Our target is a nucleotidyltransferase domain-containing protein from Thermodesulfobacteriaceae, or possibly one domain of it.

The target's sequence: MAGLSRRTAPEGPGGGPRYLRALGLRNYQAILFGSFARGDFGETSDVDLLIISEELPRDLRERMEVLSRARLVAPRVEPVGWRPEEWEARKERGDPFIKILEEEGIPLS

Its site includes an acidic patch (Asp40, Asp46, Asp48, Glu78) and a hydrophobic surface (Phe33, Val80, Trp82, Pro96, Phe97, Ile100). Arg90, Arg93 and Asp95 form a charged edge, and another patch runs from Asp59 to Met64.

We start from this 93-residue minibinder: QRRRRRRLRRLARRFRRRFLLFQSELEDLKESGSFESAEKLLSLFIEFVRSMAKQIKELSDEDDEEAREFIKVFILSSRSFLIKILKLIRRKQ

The two are predicted to dock like this:
């Protein structure tokens, strides 16, 4: 039986804050989206988390290695990582995913 | 049956969100992405499709029109993305 109280600190379900601590970035924005942000989640729902930080590598392969390492302590978190200029470029081009974030995104940081 | 249908709708919404994200990443790679980044995106997409297919199989009901429609969208969307990313990978080689 896992130590329930250790994982349910005030930051909420699914380990988002634990993930962010393990990720270890000094400067970032974090936005919760998807089923947890909508309140439309089940027992096995993943925690969709967007991280925006200039500390993330430009190369997707390297970036995913960084993001995946922190999943070891919070395996239900499904991270998406963007650098600030990539975030801004998506907003400028009207990327359809931005609309989803505007409608349901919840800042965690 | 109502519970299964609710879970299927939740799955469809998740597919829609994650698929738009994959399209967003693909668009970003067209401009300045490396060959290695494009290969990684393909790998992630294959994992995503396999996971979705498993969950669809668990939740689908042959008699449910809504389920059949979601399966059609899933197959067509996945095939379209695979064609696009494979073309991109070849261009960057």
């Amino acid at each position: 039986m896992a130590g329930l109280s250790r994982r349910t600190a005030p930051e909420g379900p699914g380990g988002g804050p634990r993930y962010l601590r393990a990720l270890g970035l000094r400067n970032y924005q974090a936005i919760l989206f998807g089923s947890f942000a909508r309140g439309d989640f089940g027992e096995t729902s993943d925690v969709d988390l967007l991280i925006i930080s200039e500390e993330l590598p430009r190369d997707l392969r390297e970036r995913m290695e960084v993001l995946s390492r922190a999943r070891l302590v919070a395996p239900r978190v499904e991270p998406v990582g963007w650098r600030p200029e990539e975030w801004e470029a998506r907003k400028e081009r009207g990327d359809p995913f931005i609309k989803i974030l505007e409608e349901e995104g919840i800042p965690l940081s | 049956q109502r519970r299964r249908r609710r879970r299927l709708r939740r799955l469809a919404r998740r597919f829609r969100r994650r698929f738009l994200l994959f399209q967003s990443e693909l668009e970003d790679l067209k401009e300045s992405g490396s060959f290695e980044s494009a290969e990684k995106l393909l790998s992630l997409f294959i994992e995503f499709v396999r996971s979705m297919a498993k969950q669809i199989k668990e939740l689908s009901d042959e008699d449910d029109e809504e389920a059949r429609e979601f399966i059609k969208v899933f197959i067509l969307s996945s095939r379209s993305f695979l064609i696009k990313i494979l073309k991109l990978i070849r261009r960057k080689q």

Its first helix spans most of the site, while its second covers the patch around Met64. Every structure and binding effect here is inferred by computation, not observed. Each round changes the running best, initially this starting design, and every swap is in the binder.

We begin with L20Y and E27M, in the first helix. Leu20 grazes the target's Pro96, Phe97 and Ile100, and Glu27 brushes its Arg93. Swap these in and the design ends up a far weaker predicted binder. No reliable pose emerges. Tyrosine may be too bulky, but either swap could be responsible.

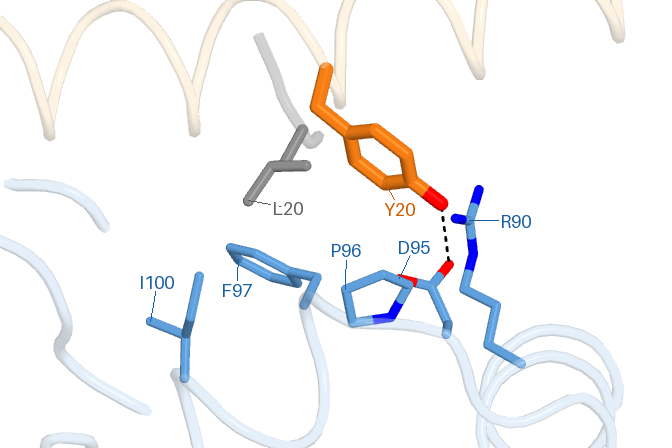
L20Y near the target's Pro96, Phe97 and Ile100, with the old side chain gray, the new one orange and target residues blue. Only one of the repeated predictions is pictured each time, with dashes for its possible hydrogen bonds; some don't hold up in repeat predictions, and the text doesn't count them.

Next come R14K and R18F. Arg14 forms salt bridges with the target's Asp46, Asp48 and Glu78, and Arg18 with its Asp48. The predicted effect on binding is strongly negative, with no dependable pose. Lysine keeps the charge but offers fewer hydrogen bonds, while phenylalanine offers neither, so both could loosen the hold on the acidic patch.

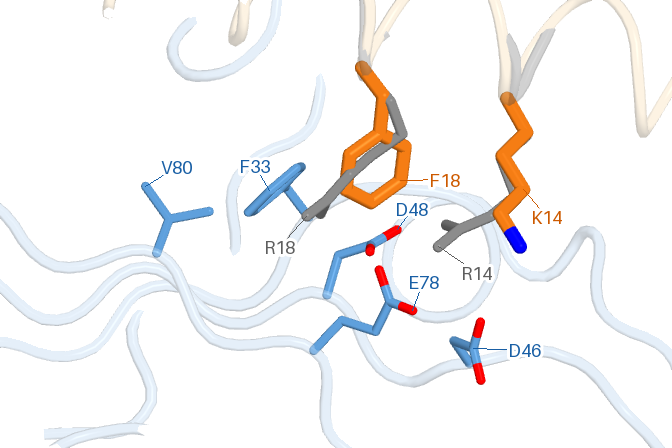
R14K and R18F laid onto the earlier pose, near the target's Asp46, Asp48 and Glu78.

Now R18Y alone replaces the arginine paired with the target's Asp48. Once it is introduced, the modelled interaction weakens sharply. Tyr18 only skims the target's Met64 and Glu78, the binder shifts, and its Arg13 loses the bridge to the target's Asp40. Arg18's charge probably helps hold the helix in register.

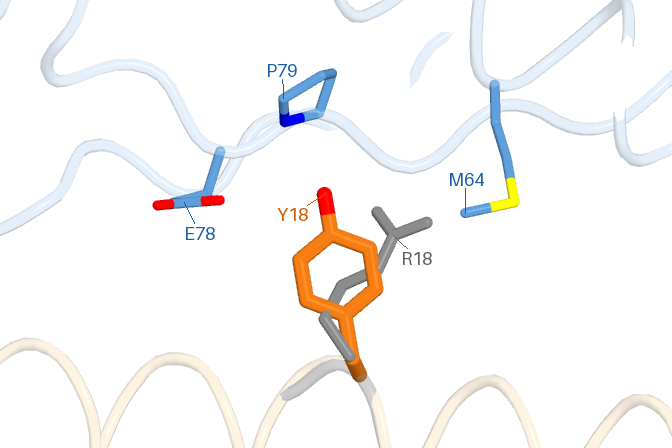
R18Y with the old binder laid onto the new pose, near the target's Met64, Glu78 and Pro79.

R18S and D28L remove salt bridges at separate points on that helix, to the target's Asp48 and to its Arg90 and Arg93 respectively. The design ends up a much weaker predicted binder, without a trustworthy pose. Given the previous round, losing Arg18 could be explanation enough.

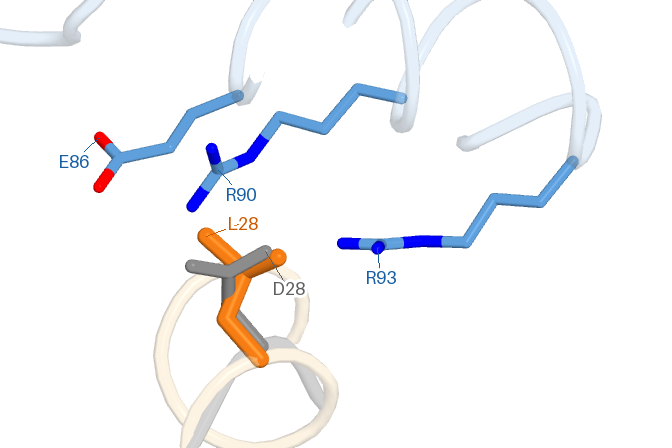
D28L laid onto the earlier pose, near the target's Glu86, Arg90 and Arg93.

Consider S24E. Ser24 hydrogen-bonds to the target's Arg90 and Asp95 and makes a backbone hydrogen bond with its Arg93. The computed effect is strongly negative, and the binder cannot be placed with confidence. Glutamate might seem suited to those arginines, but it likely crowds a tight spot and repels Asp95.

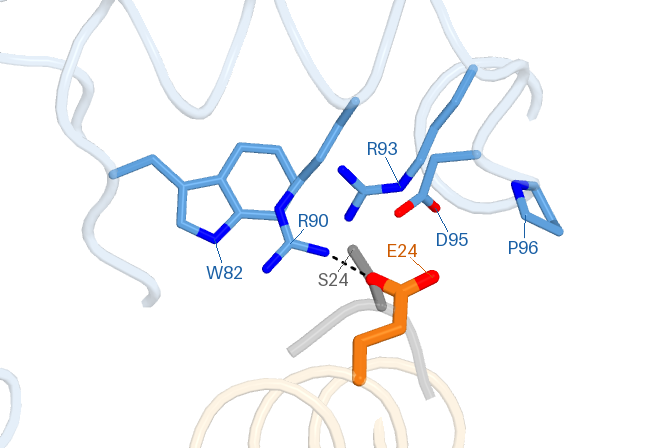
S24E among the target's Arg90, Arg93 and Asp95.

L21T changes a leucine nestled against the target's Val80, Trp82 and Phe97. With it, the predicted interaction weakens greatly. Thr21 still meets Val80 and Phe97 but no longer reaches Trp82. A shorter, more polar side chain probably leaves this hydrophobic surface poorly covered.

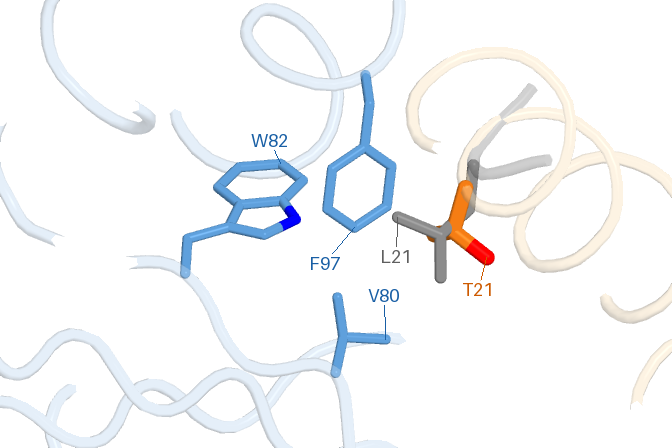
L21T against the target's Val80, Trp82 and Phe97.

E27F replaces the glutamate that brushes the target's Arg93. Swap it in and we have a far weaker predicted binder, with no convincing pose. A wholly nonpolar ring may be ill-suited to this charged edge, though we have no contacts to confirm that.

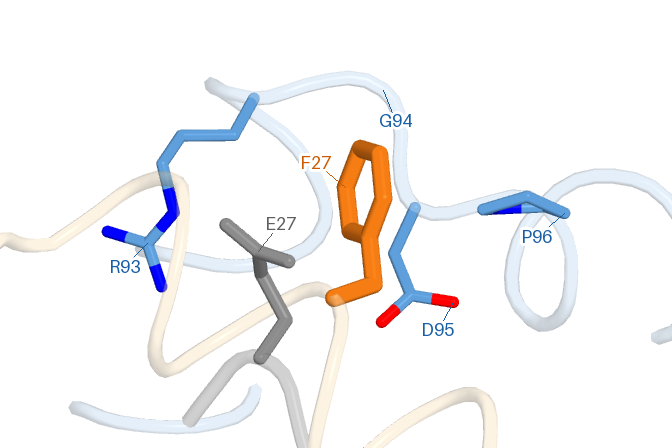
E27F near the target's Arg93, Asp95 and Pro96.

Take R10Q with R18L. Arg10 lies against the target's Asp40 and forms a salt bridge with it, while Arg18 pairs with its Asp48. The modelled effect is heavily negative, and the pose is uncertain. Both swaps take positive charge away from the acidic patch, a plausible cause, though their shares are unknown.

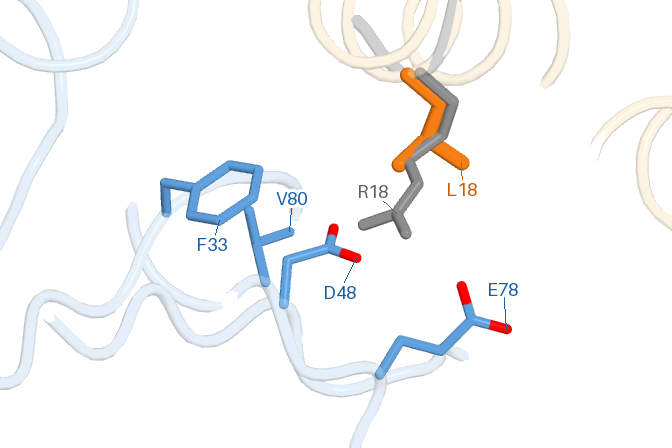
R18L laid onto the earlier pose, near the target's Asp48, Glu78 and Val80.

On the second helix we try S37W. Ser37 hydrogen-bonds to the target's Asp59 and to the backbone of its Leu60. Once tryptophan is introduced, the predicted interaction weakens. Trp37 rests on Leu60, but the hydrogen bonds go, and the binder's Lys40 and Leu41 lose their hold on that leucine. The big ring may prop the helix away.

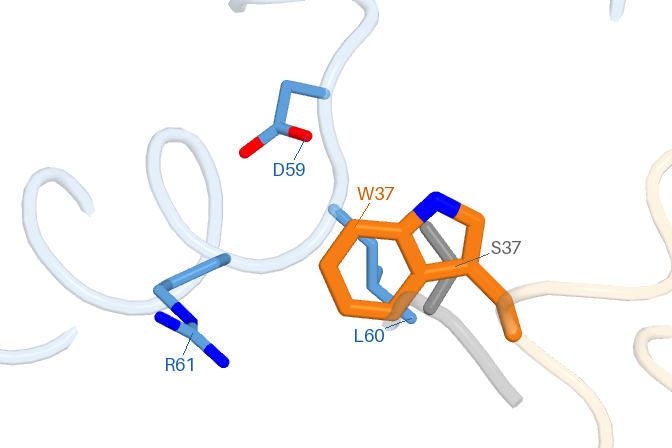
S37W beside the target's Asp59, Leu60 and Arg61.

Back on the first helix is D28Y. Asp28 bridges to the target's Arg90 and Arg93, but also sits near its like-charged Glu86. The design is predicted to bind about like the running best, so we keep the aspartate. Tyr28 lies against the target's Glu86, Ala89 and Arg90. New packing and less repulsion perhaps offset the lost bridges.

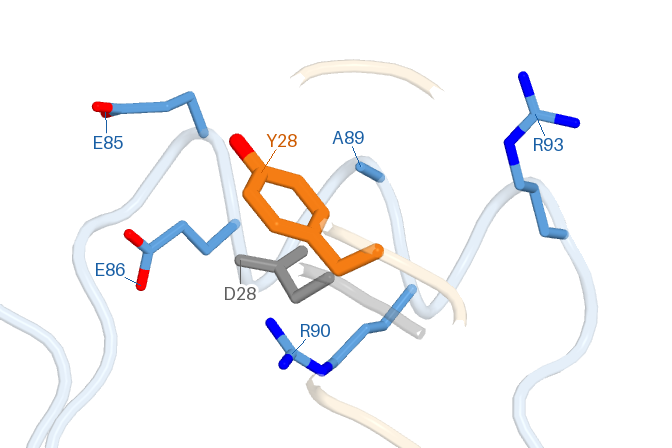
D28Y near the target's Glu86, Ala89, Arg90 and Arg93.

With E27H we return to the glutamate in light contact with the target's Arg93. The predicted effect is positive, and this becomes the running best. His27 now packs against Arg93. A compact, polar ring may settle on arginine while tolerating the charged surroundings better than phenylalanine or methionine.

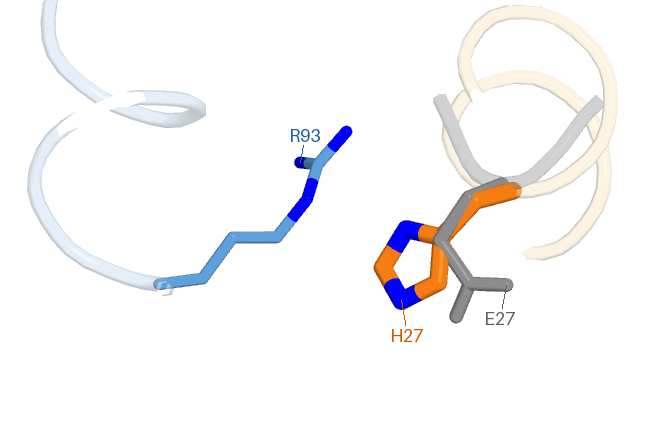
E27H beside the target's Arg93.

Now we pair R17T with S37D. Arg17 touches the target's Gly34 and Ile100, close to its positive Arg38, and Ser37 has its hydrogen bonds to the target's Asp59 and Leu60. Once both are introduced, the modelled interaction strengthens, and we carry them forward with His27.

Thr17 sits on the target's Phe33 and Phe97, and the binder's Leu20 settles onto the target's Pro96 and Phe97. Asp37 keeps the hydrogen bond to Leu60's backbone, though it brings like charge near Asp59. Closer hydrophobic packing and less repulsion from Arg38 could explain the gain, but we cannot credit either swap alone.

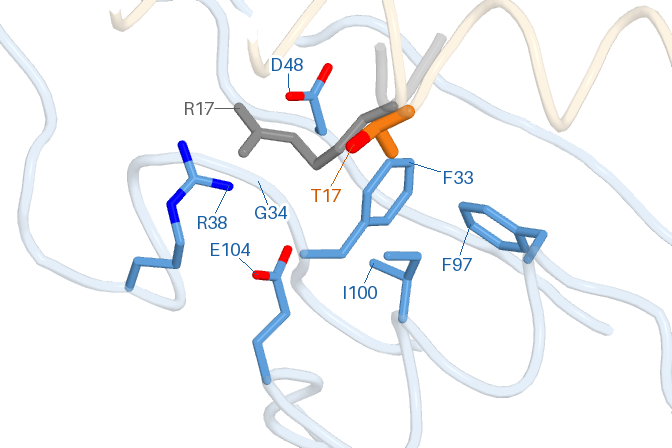
R17T near the target's Phe33, Arg38, Phe97 and Ile100.

S51R changes a second-helix serine with no lasting target contact. The design ends up with much the same predicted binding as the running best, and the swap is left behind. Arg51 does form a salt bridge with the target's Glu78. Perhaps the cost of ordering and desolvating that side chain cancels the benefit.

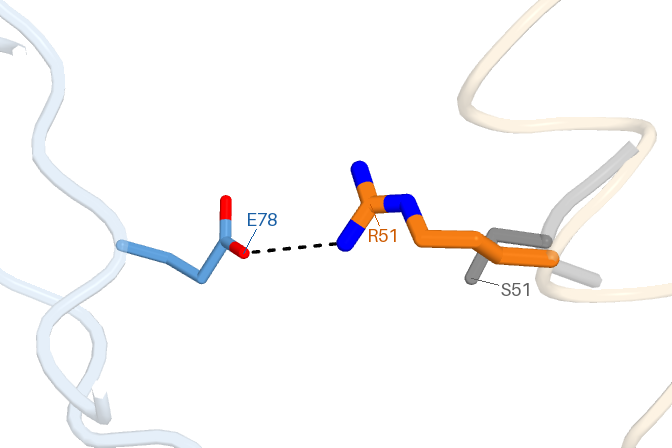
S51R with the target's Glu78.

Next are R14I and S24L. In the running best, Arg14 bridges to the target's Asp46 and Asp48, while Ser24 touches its Arg90 and hydrogen-bonds to its Asp95. The computed effect is strongly negative, and no credible pose remains. Both swaps put hydrocarbon against charged partners, and either might be enough.

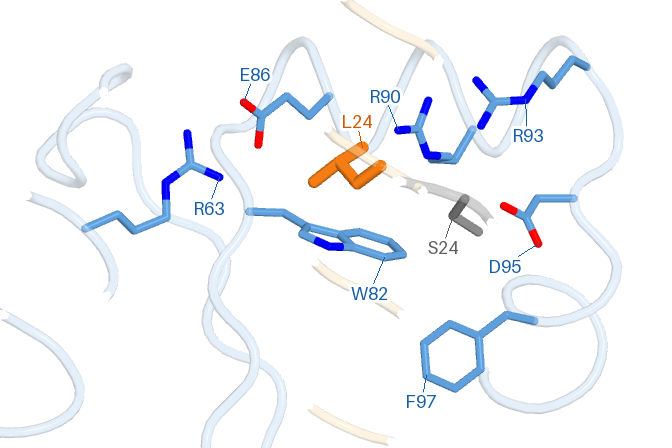
S24L near the target's Arg90, Arg93 and Asp95.

R18Q and K40E involve both helices. Arg18 now engages the target's Asp48 and Glu78, and Lys40 lies across its Leu60, Arg61 and Met64. With these swaps, the predicted interaction weakens markedly. The binder shifts, and Gln18 merely grazes the target's Pro79. Glu40 hydrogen-bonds to the backbone of the target's Arg61 but sits near its negative Asp59. Both lost charges may matter, although Arg18 is a familiar suspect.

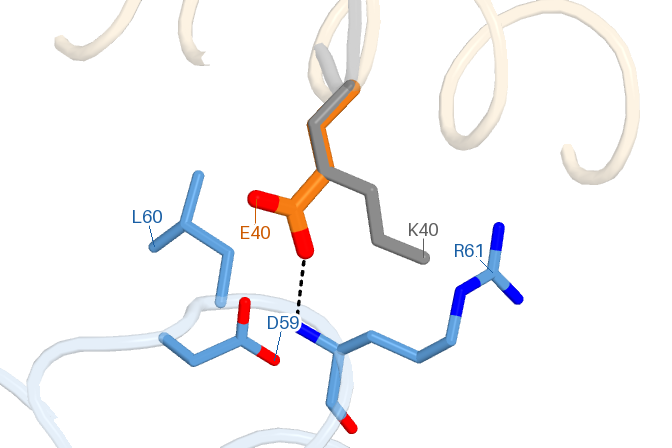
K40E with the old binder laid onto the new pose, near the target's Asp59, Leu60 and Arg61.

E25V replaces a first-helix glutamate that forms a salt bridge with the target's Arg90. Swap it in and the design becomes a weaker predicted binder. Val25 hardly reaches Arg90, so the missing charge pair is the likely cost.

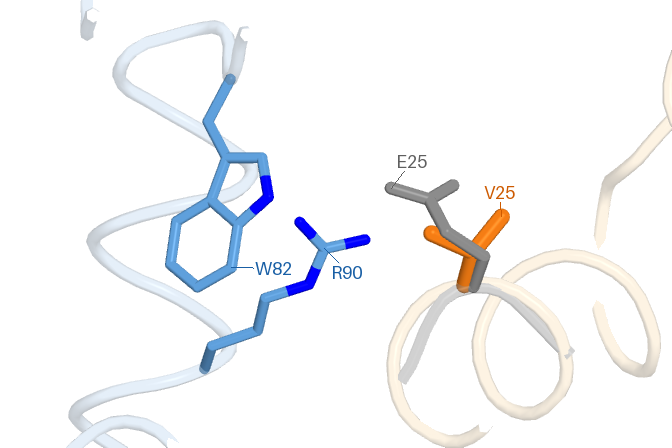
E25V near the target's Trp82 and Arg90.

Then we have R10E with K40R. Arg10 rests on the target's Asp40 and Phe41, hydrogen-bonding to the aspartate's backbone, while Lys40 covers the target's Leu60, Arg61 and Met64. The modelled effect is negative. Glu10 finds a hydrogen bond to the target's Ser45 but faces its Asp40, and the binder's Arg40 leaves Leu60 and sits close to Arg61. Each swap puts like charges together, so either may contribute.

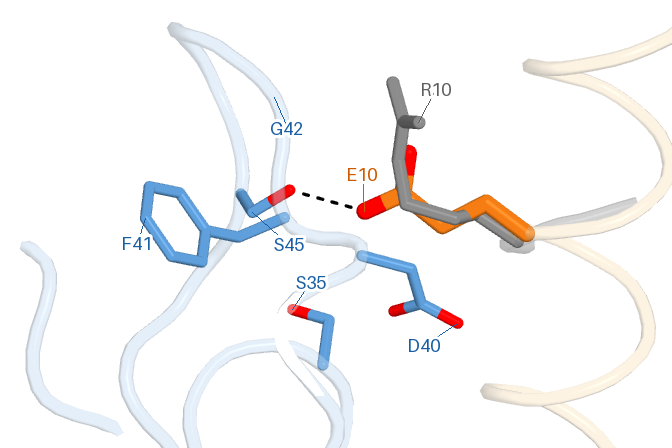
R10E near the target's Asp40, Phe41 and Ser45.

Consider R14E with L20M. Arg14 pairs with the target's Asp46 and Asp48, and Leu20 sits on its Pro96, Phe97 and Ile100. Once these are introduced, the predicted interaction weakens severely. Glu14 only brushes the target's Ser35 and Ser45, and both Met20 and the binder's Thr17 are out of touch with Phe97. Reversing a charge at the acidic patch looks costly, but poorer packing may share the blame.

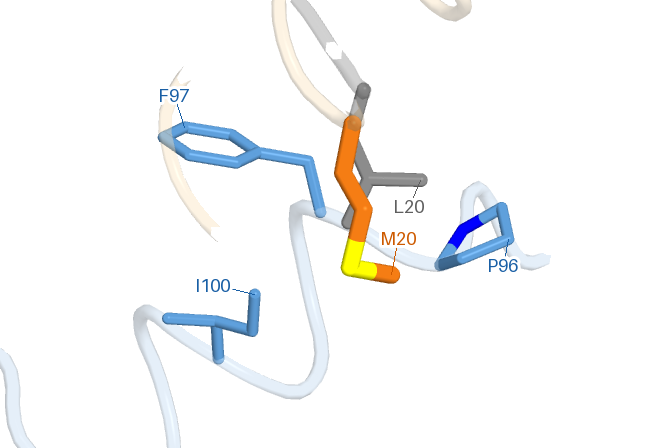
L20M against the target's Pro96, Phe97 and Ile100.

E36Q neutralizes a second-helix glutamate that just reaches the target's Arg61. The design is expected to bind about like the running best, which we keep. Gln36 makes no lasting contact, suggesting that this position contributes little.

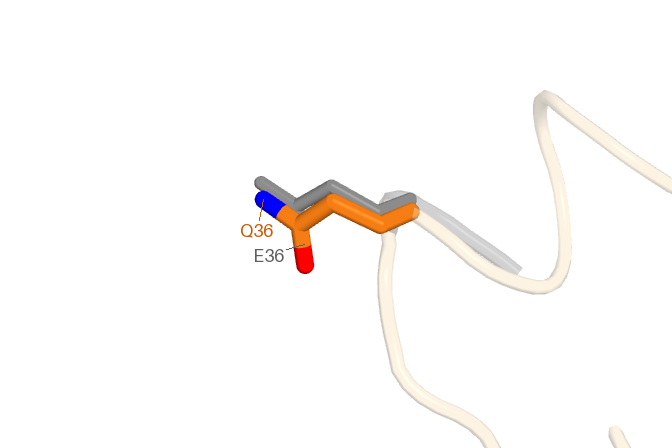
E36Q, with no target residue close enough to be drawn.

The best design overall therefore carries R17T, E27H and S37D. It is predicted to bind far better than the start, with a confidently modelled interface.

Its sequence: QRRRRRRLRRLARRFRTRFLLFQSELHDLKESGSFEDAEKLLSLFIEFVRSMAKQIKELSDEDDEEAREFIKVFILSSRSFLIKILKLIRRKQ

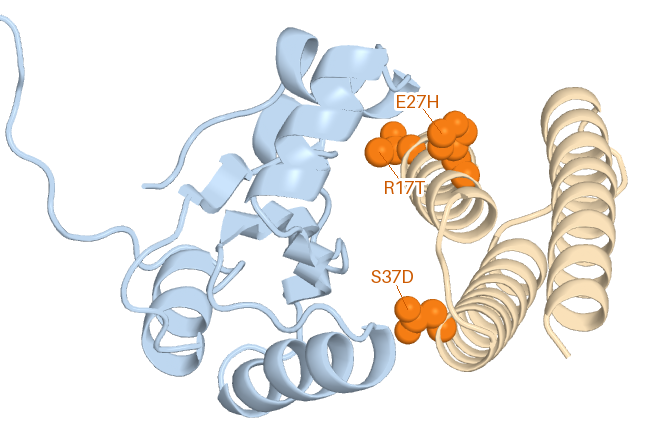
The whole final complex, with the target pale blue, the binder pale orange and side chains that differ from the start as orange spheres.

So what does this target want? At its acidic patch, the predictions favor arginines at binder positions 10, 14 and 18, with Arg13 also pairing there. The case is clearest for Arg18, since Arg10 and Arg14 only change alongside other swaps. On the hydrophobic surface, they favor a full-sized nonpolar Leu21, supported by Leu20 and a compact Thr17.

At the charged edge, they favor a small, polar Ser24, an acidic Glu25 and histidine at 27, while position 28 accepts aspartate or tyrosine. On the second helix, Lys40, Leu41 and Leu44 cover the target's patch around Leu60 and Met64, and position 37 seems to suit a small side chain that can hydrogen-bond to the backbone.

The predictions argue against stripping positive charge from the side facing the acidic patch, trading Leu21 for something small and polar, enlarging position 24, or placing phenylalanine at 27 or tryptophan at 37. And as Arg51 suggests, an extra salt bridge need not improve predicted binding.